The target is a bacterial DUF559 domain-containing protein: MTELNDSDFHLPYNPALVPRAKELRKSMTHAERKIWHGYLRTFKFRVLRQRPIDHFIVDFYCSSLKLVIEIDGDSHFTDEGQAHDEERTQRLESYGLSIVRFTNQQVLQEF

The starting design is a 63-residue minibinder: QSQPALLAAMIIPVLLRFAERYAEEPAPDAEEWFRPLSELIADDPEHQRRAEKLLRRVRRKRQ

Predicted starting complex, target first:
Amino acid sequence: MTELNDSDFHLPYNPALVPRAKELRKSMTHAERKIWHGYLRTFKFRVLRQRPIDHFIVDFYCSSLKLVIEIDGDSHFTDEGQAHDEERTQRLESYGLSIVRFTNQQVLQEF
Amino acid sequence: QSQPALLAAMIIPVLLRFAERYAEEPAPDAEEWFRPLSELIADDPEHQRRAEKLLRRVRRKRQ
Repeated sequence: MTELNDSDFHLPYNPALVPRAKELRKSMTHAERKIWHGYLRTFKFRVLRQRPIDHFIVDFYCSSLKLVIEIDGDSHFTDEGQAHDEERTQRLESYGLSIVRFTNQQVLQEF
Repeated sequence: QSQPALLAAMIIPVLLRFAERYAEEPAPDAEEWFRPLSELIADDPEHQRRAEKLLRRVRRKRQ
């Protein structure tokens, strides 16, 4: 087994992602900042930003609900990009997680 | 204290489908997971009854 670190919540992650996760927290997109400061920072259950899981970094993670929240950018999806999104979802679901994705516009219009 | 409409419209249905998965194939910590779900849907008696029914199924499969 690859030496992934396991936290108290039994979600392994590649520790090499930690520096990148720290950088992403400093450079959140406008939509990510809006949902974080407008709602998720004070959410009833603790939400972590830019959390490494497996070989991915997820935008927001709530361990109590086993919930990943991701904000899709305005990037244009290719067939390659959509195949990667499906693989990402299947891997996260294999850890017992649920995934909810918002578009930037859903966030900017609602928060 | 109110939640944004987007949260309720998109997140709670996903969590309820996840609860149905637990009722079919419970993980060891499935029962503890229902507590935060119940808190999120506290003001919705229909969702609460659905979640309680699913939790009873989880408990039976653990027995």

The binder's first helix lies across target Tyr39, Val100 and Phe102, while its second covers target Phe43, Phe45 and Ser64 through Lys66. All structures and binding effects here come from computation, not measurement. Each variant is built on the baseline, the best design up to that point.

## Met10 to Gln

Binder Met10, in the first helix, rests against target Phe102 and Gln106. Once Gln is introduced, the predicted interaction weakens sharply, and the change is dropped. The variant cannot be placed reliably on the target. A polar amide probably makes a poor substitute for a nonpolar chain beside an aromatic ring.

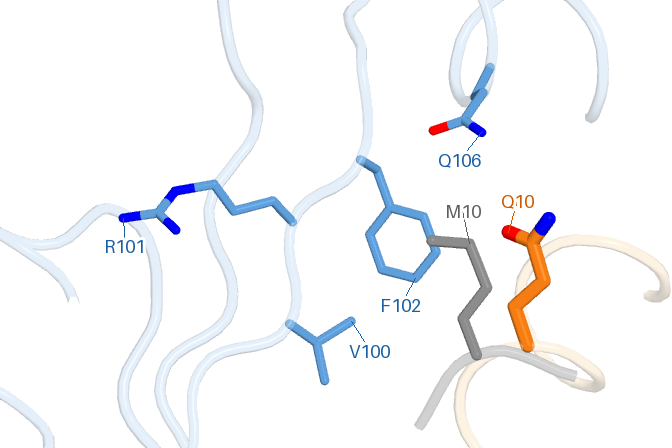
Met10 to Gln, with the old side chain gray, the new one orange, and target residues including Phe102 and Gln106 blue. The close-ups each come from a single predicted structure, whose polar contacts are dashed; a bond that most other predictions lack is treated as absent in the text.

## Leu7 to Tyr

Binder Leu7, a turn earlier, touches target Tyr39. The predicted consequence of Tyr here is stronger binding, and this becomes the baseline. Tyr7 nestles among target Ile35, Tyr39, Phe102 and Val107 and hydrogen-bonds to the Val107 backbone. The ring likely fills this hydrophobic patch while the hydroxyl anchors it.

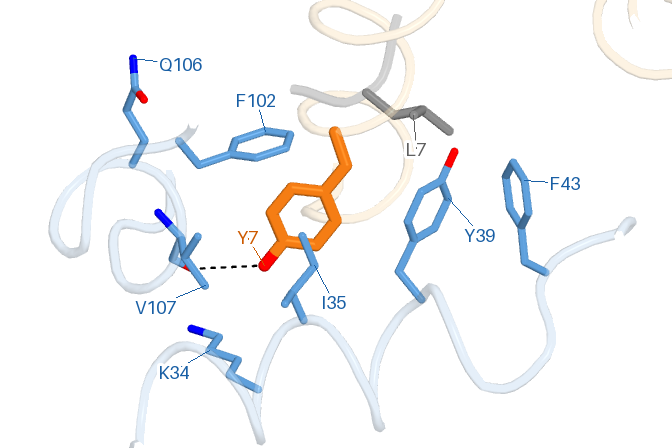
Leu7 to Tyr, with target Ile35, Tyr39, Phe102 and Val107.

## Gln3 to Leu

Binder Gln3, near the start of the first helix, lies against target Glu110. Relative to the baseline, Leu makes a far poorer predicted binder and is not kept. No dependable bound structure emerges, so contacts cannot explain the loss.

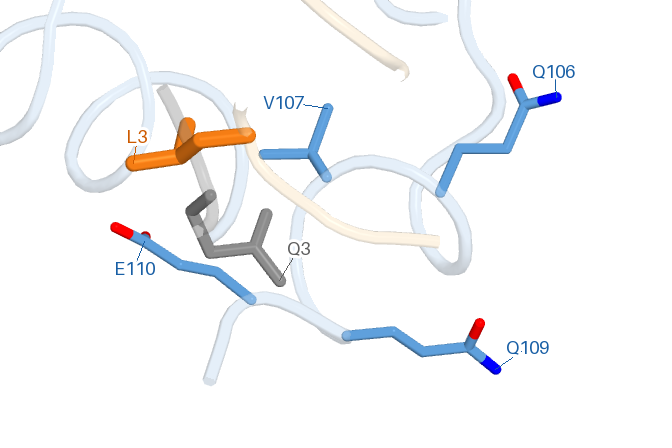
Gln3 to Leu, with target Gln109 and Glu110.

## Arg21 to Phe

Binder Arg21, late in the first helix, only grazes target Ser98. With Phe in place, the modelled interaction weakens greatly, and Arg stays. The variant's placement is uncertain, but a hydrophobic ring may be ill suited to the interface rim.

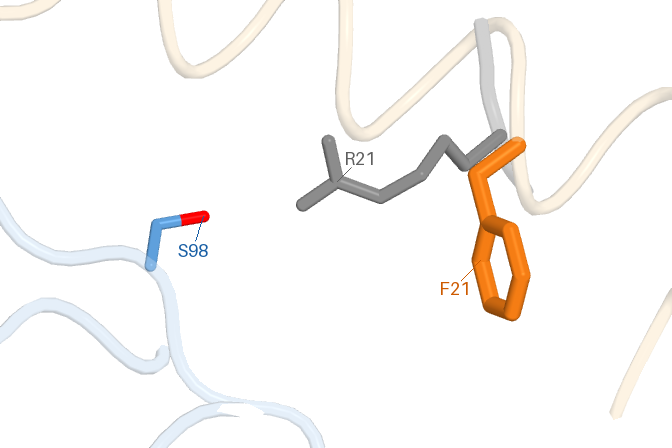
Arg21 to Phe, overlaid on the earlier design's pose, with target Ser98.

## Leu6 to Arg

Binder Leu6 touches target Glu110 and Phe111 in the starting design but has no consistent partner in the baseline. Changing it to Arg improves predicted binding and is carried forward. Arg6 meets target Phe111 and hydrogen-bonds to the backbone of target Gln109, suggesting that a long donor can reach this edge.

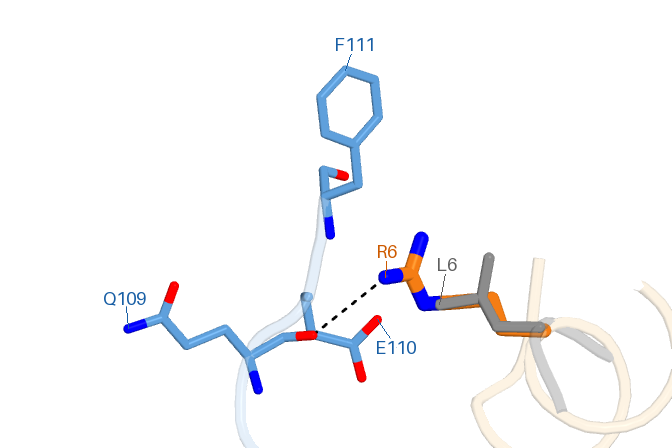
Leu6 to Arg, with target Gln109, Glu110 and Phe111.

## Gln3 to Leu and Phe18 to Arg

In the first helix, Gln3 now only brushes the target, while Phe18 sits against target Lys66, Gly96 and Ser98. Leu3 and Arg18 together make a better predicted binder, and both are kept.

Leu3 makes little contact. Arg18 hydrogen-bonds to target Ser98 and the Gly96 backbone, despite lying against the similarly charged Lys66, which loses its hydrogen bond to binder Tyr22. The new bonds plausibly help, given how Leu3 fares alone, but Arg18 is not introduced separately.

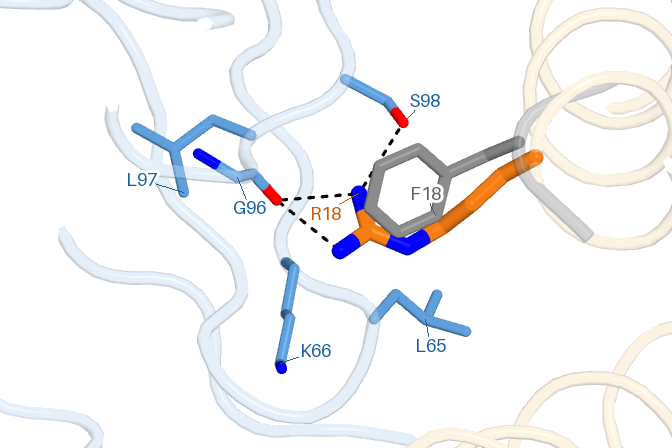
Phe18 to Arg, with target Lys66, Gly96 and Ser98.

## Pro36 to Trp and Leu40 to Gln

In the second helix, Pro36 contacts target Phe45, Ser64 and Leu65, and Leu40 covers target Phe43. Once Trp and Gln are introduced, the computed interaction weakens sharply, and neither is kept.

Trp36 reaches target Phe43 and Lys44, but Gln40 finds no lasting partner. Binder Asp29 and Trp33 lose hold of target Lys66, and Trp33 loses its hydrogen bond to the target's Leu65 backbone. Added bulk, lost hydrophobic cover or both could be responsible.

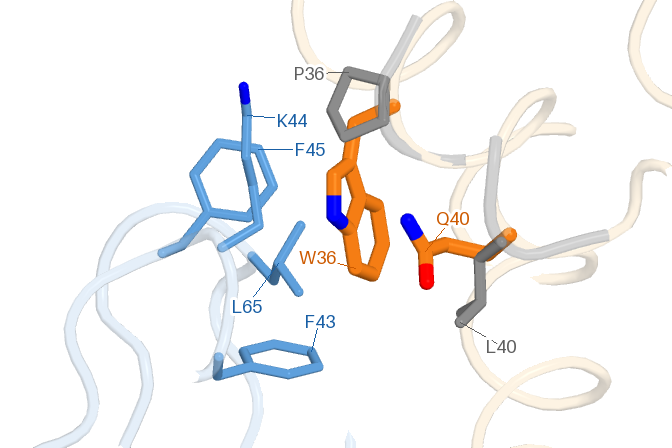
Pro36 to Trp and Leu40 to Gln, with the old binder overlaid on the new pose beside target Phe43, Phe45 and Leu65.

## Leu15 to Met

Binder Leu15, midway along the first helix, presses against target Leu65 and Leu67. The expected consequence of Met is roughly preserved binding, so Leu stays. Met15 touches the same pair, suggesting that either nonpolar chain serves.

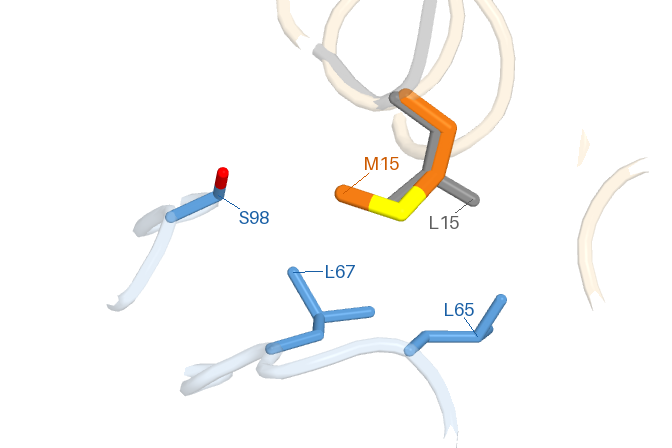
Leu15 to Met, with target Leu65 and Leu67.

## Pro36 to Thr and Leu37 to Ile

Binder Pro36 sits on target Phe45, Ser64 and Leu65, while its neighbour Leu37 hardly reaches Leu65. Thr and Ile together make a poorer predicted binder and are dropped. Thr36 retains only the Phe45 contact, and binder Trp33 again loses its hydrogen bond and its contact with target Lys66. Two beta-branched residues may seat the helix less well.

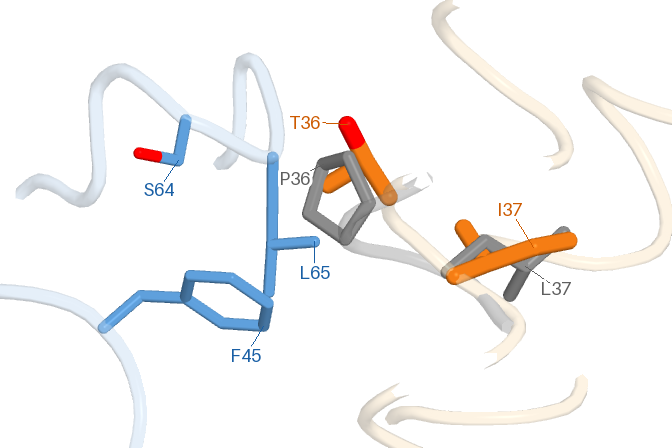
Pro36 to Thr and Leu37 to Ile, with target Phe45, Ser64 and Leu65.

## Arg18 to Tyr

Binder Arg18 lies along target Lys66 and bonds to target Gly96 and Ser98. Once Tyr replaces it, the predicted interaction weakens, so Arg remains. Tyr18 hydrogen-bonds to target Glu93 and the Ile99 backbone, and binder Arg21 gains a salt bridge to Glu93. These contacts apparently do not repay those lost.

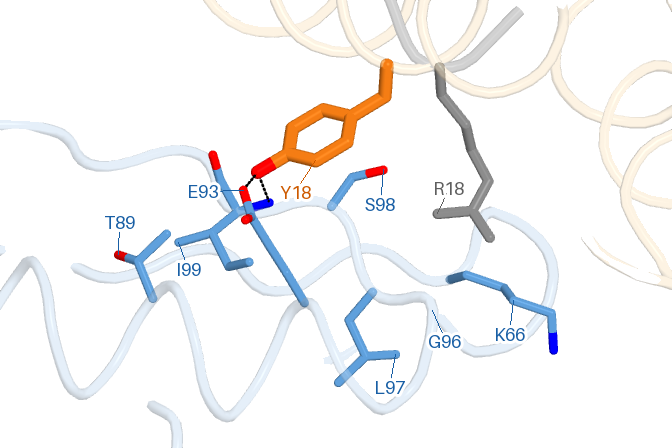
Arg18 to Tyr, with target Lys66, Glu93, Gly96, Ser98 and Ile99.

## Arg6 to Val and Asp29 to Glu

Binder Arg6 now only skims target Gln109, while Asp29, in the binder's loop, forms a salt bridge with target Lys66. The computed result of Val and Glu together is similar binding, and the baseline stands. Both new residues barely reach those partners, suggesting that neither old contact is essential here.

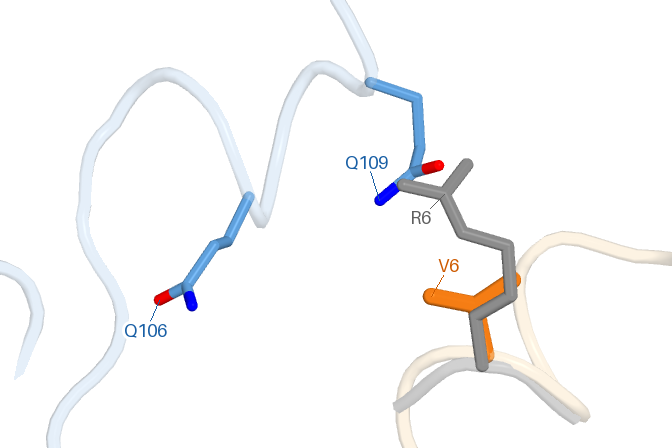
Arg6 to Val, with target Gln106 and Gln109.

## Asp29 to Asn

This change removes the charge that pairs binder Asp29 with target Lys66. Relative to the baseline, Asn makes a roughly equivalent predicted binder and is not adopted. Asn29 has no stable target contact, so the salt bridge seems to add little, perhaps because water competes for it.

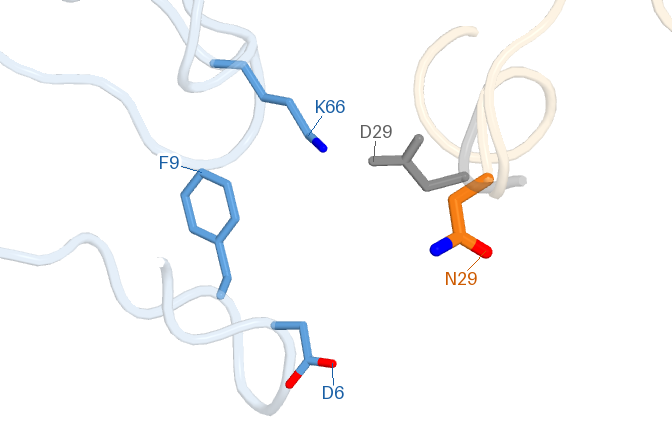
Asp29 to Asn, with target Asp6, Phe9 and Lys66.

## Leu37 to Gln

Binder Leu37, in the second helix, has only glancing contact with target Leu65. Once Gln is introduced, the modelled interaction weakens greatly, and Leu is retained.

Gln37 actually touches Leu65 more, but binder Arg18 shifts its backbone bonding from target Gly96 to Leu65 and Lys66, and binder Asp29 loses its salt bridge. Leu37 may support the packing of the binder's own helices, which a polar residue would disturb.

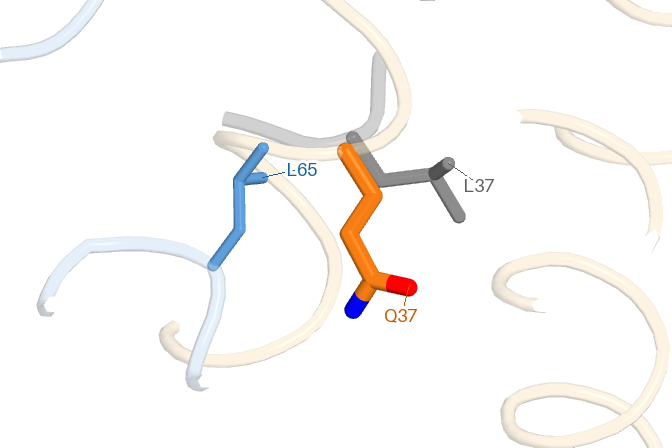
Leu37 to Gln, with target Leu65.

## Tyr7 to Leu and Trp33 to Tyr

Binder Tyr7 and Trp33 each combine ring packing with a hydrogen bond to the target backbone, at Val107 and Leu65 respectively. The predicted consequence of Leu7 with Tyr33 is weaker binding, and neither is kept.

Both bonds vanish, along with their packing against target Val107 and Lys66, although binder Leu3 and Arg6 gain contacts. The earlier comparison at position 7 suggests that the reversal contributes; the share of Tyr33 is unknown.

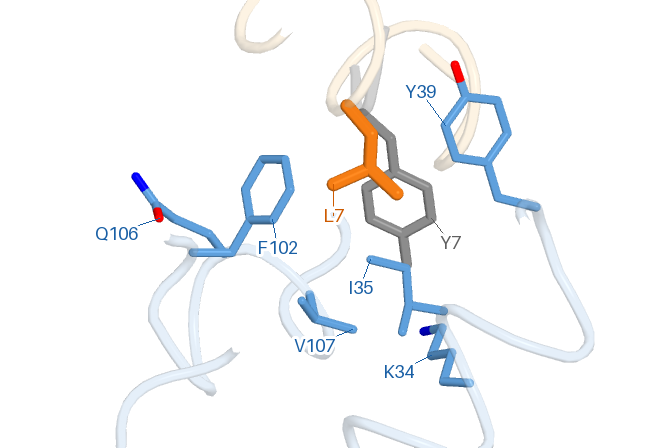
Tyr7 to Leu, with target Ile35, Tyr39, Phe102 and Val107.

## Ala8 to Ile

Binder Ala8, in the first helix, lightly touches target Tyr39. Ile makes a comparable predicted binder, so Ala stays. Ile8 merely brushes target Tyr39 and Phe43, probably burying too little surface to matter.

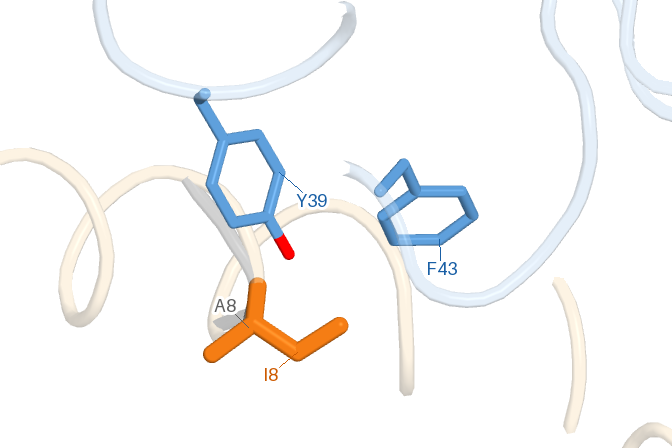
Ala8 to Ile, with target Tyr39 and Phe43.

## Pro36 to Leu

Binder Pro36 rests on target Phe45, Ser64 and Leu65. With Leu introduced, the predicted interaction is essentially unaltered, and Pro stays. Leu36 keeps the Phe45 and Ser64 contacts. Binder Trp33 leaves target Lys66 while binder Arg21 gains a hydrogen bond to target Ser98, so small shifts may balance. Proline itself appears unnecessary.

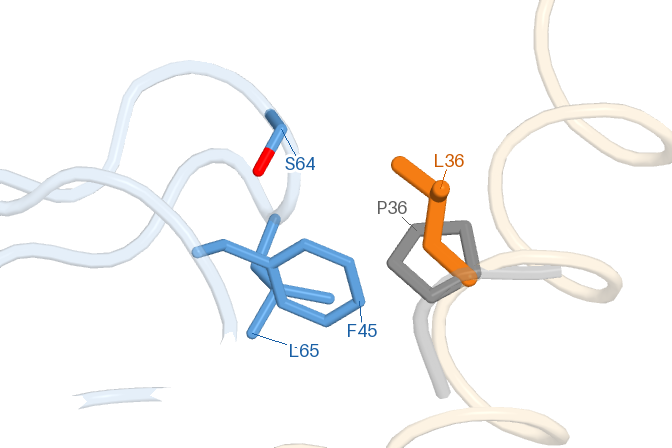
Pro36 to Leu, with target Phe45, Ser64 and Leu65.

## What the predictions favor

The best design overall is: QSLPARYAAMIIPVLLRRAERYAEEPAPDAEEWFRPLSELIADDPEHQRRAEKLLRRVRRKRQ

It carries Gln3 to Leu, Leu6 to Arg, Leu7 to Tyr and Phe18 to Arg. Its interface is confidently modelled, and its predicted binding is far better than that of the starting design.

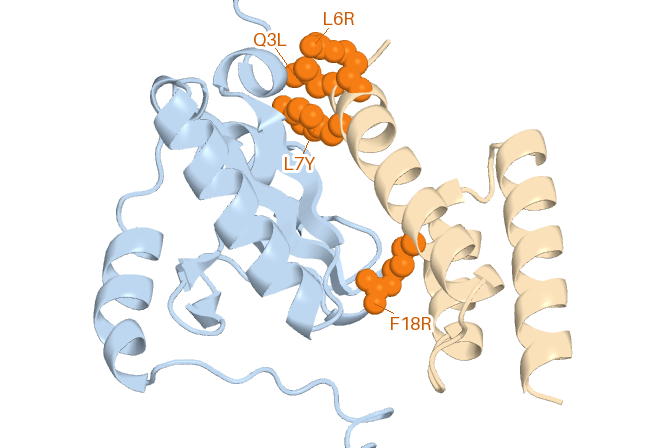
The final complex, with the target pale blue, the binder pale orange and the changed side chains as orange spheres.

The predictions favor hydrophobic packing flanked by hydrogen bonds to the target backbone. On the binder's first helix, that means Tyr7 reaching target Val107, nonpolar Met10 against target Phe102, and Leu or Met at 15 against target Leu65 and Leu67. Binder Ile11 and Val14 cover target Val100, though neither is varied. At 18, Arg bonding to target Gly96 and Ser98 is preferred over Tyr.

On the second helix, the favored arrangement has Trp33 bonded to the target's Leu65 backbone, Pro or Leu at 36 against target Phe45, and Leu40 on target Phe43, although the evidence for 33 and 40 comes only from paired changes. Binder positions 6, 8 and 29 appear more permissive in the final design.

The predictions argue against Gln at binder positions 10 or 37, Phe at 21, Leu3 without Arg18, and changes that cost Trp33 its backbone bond. Sparse target contact does not make a position safe to change.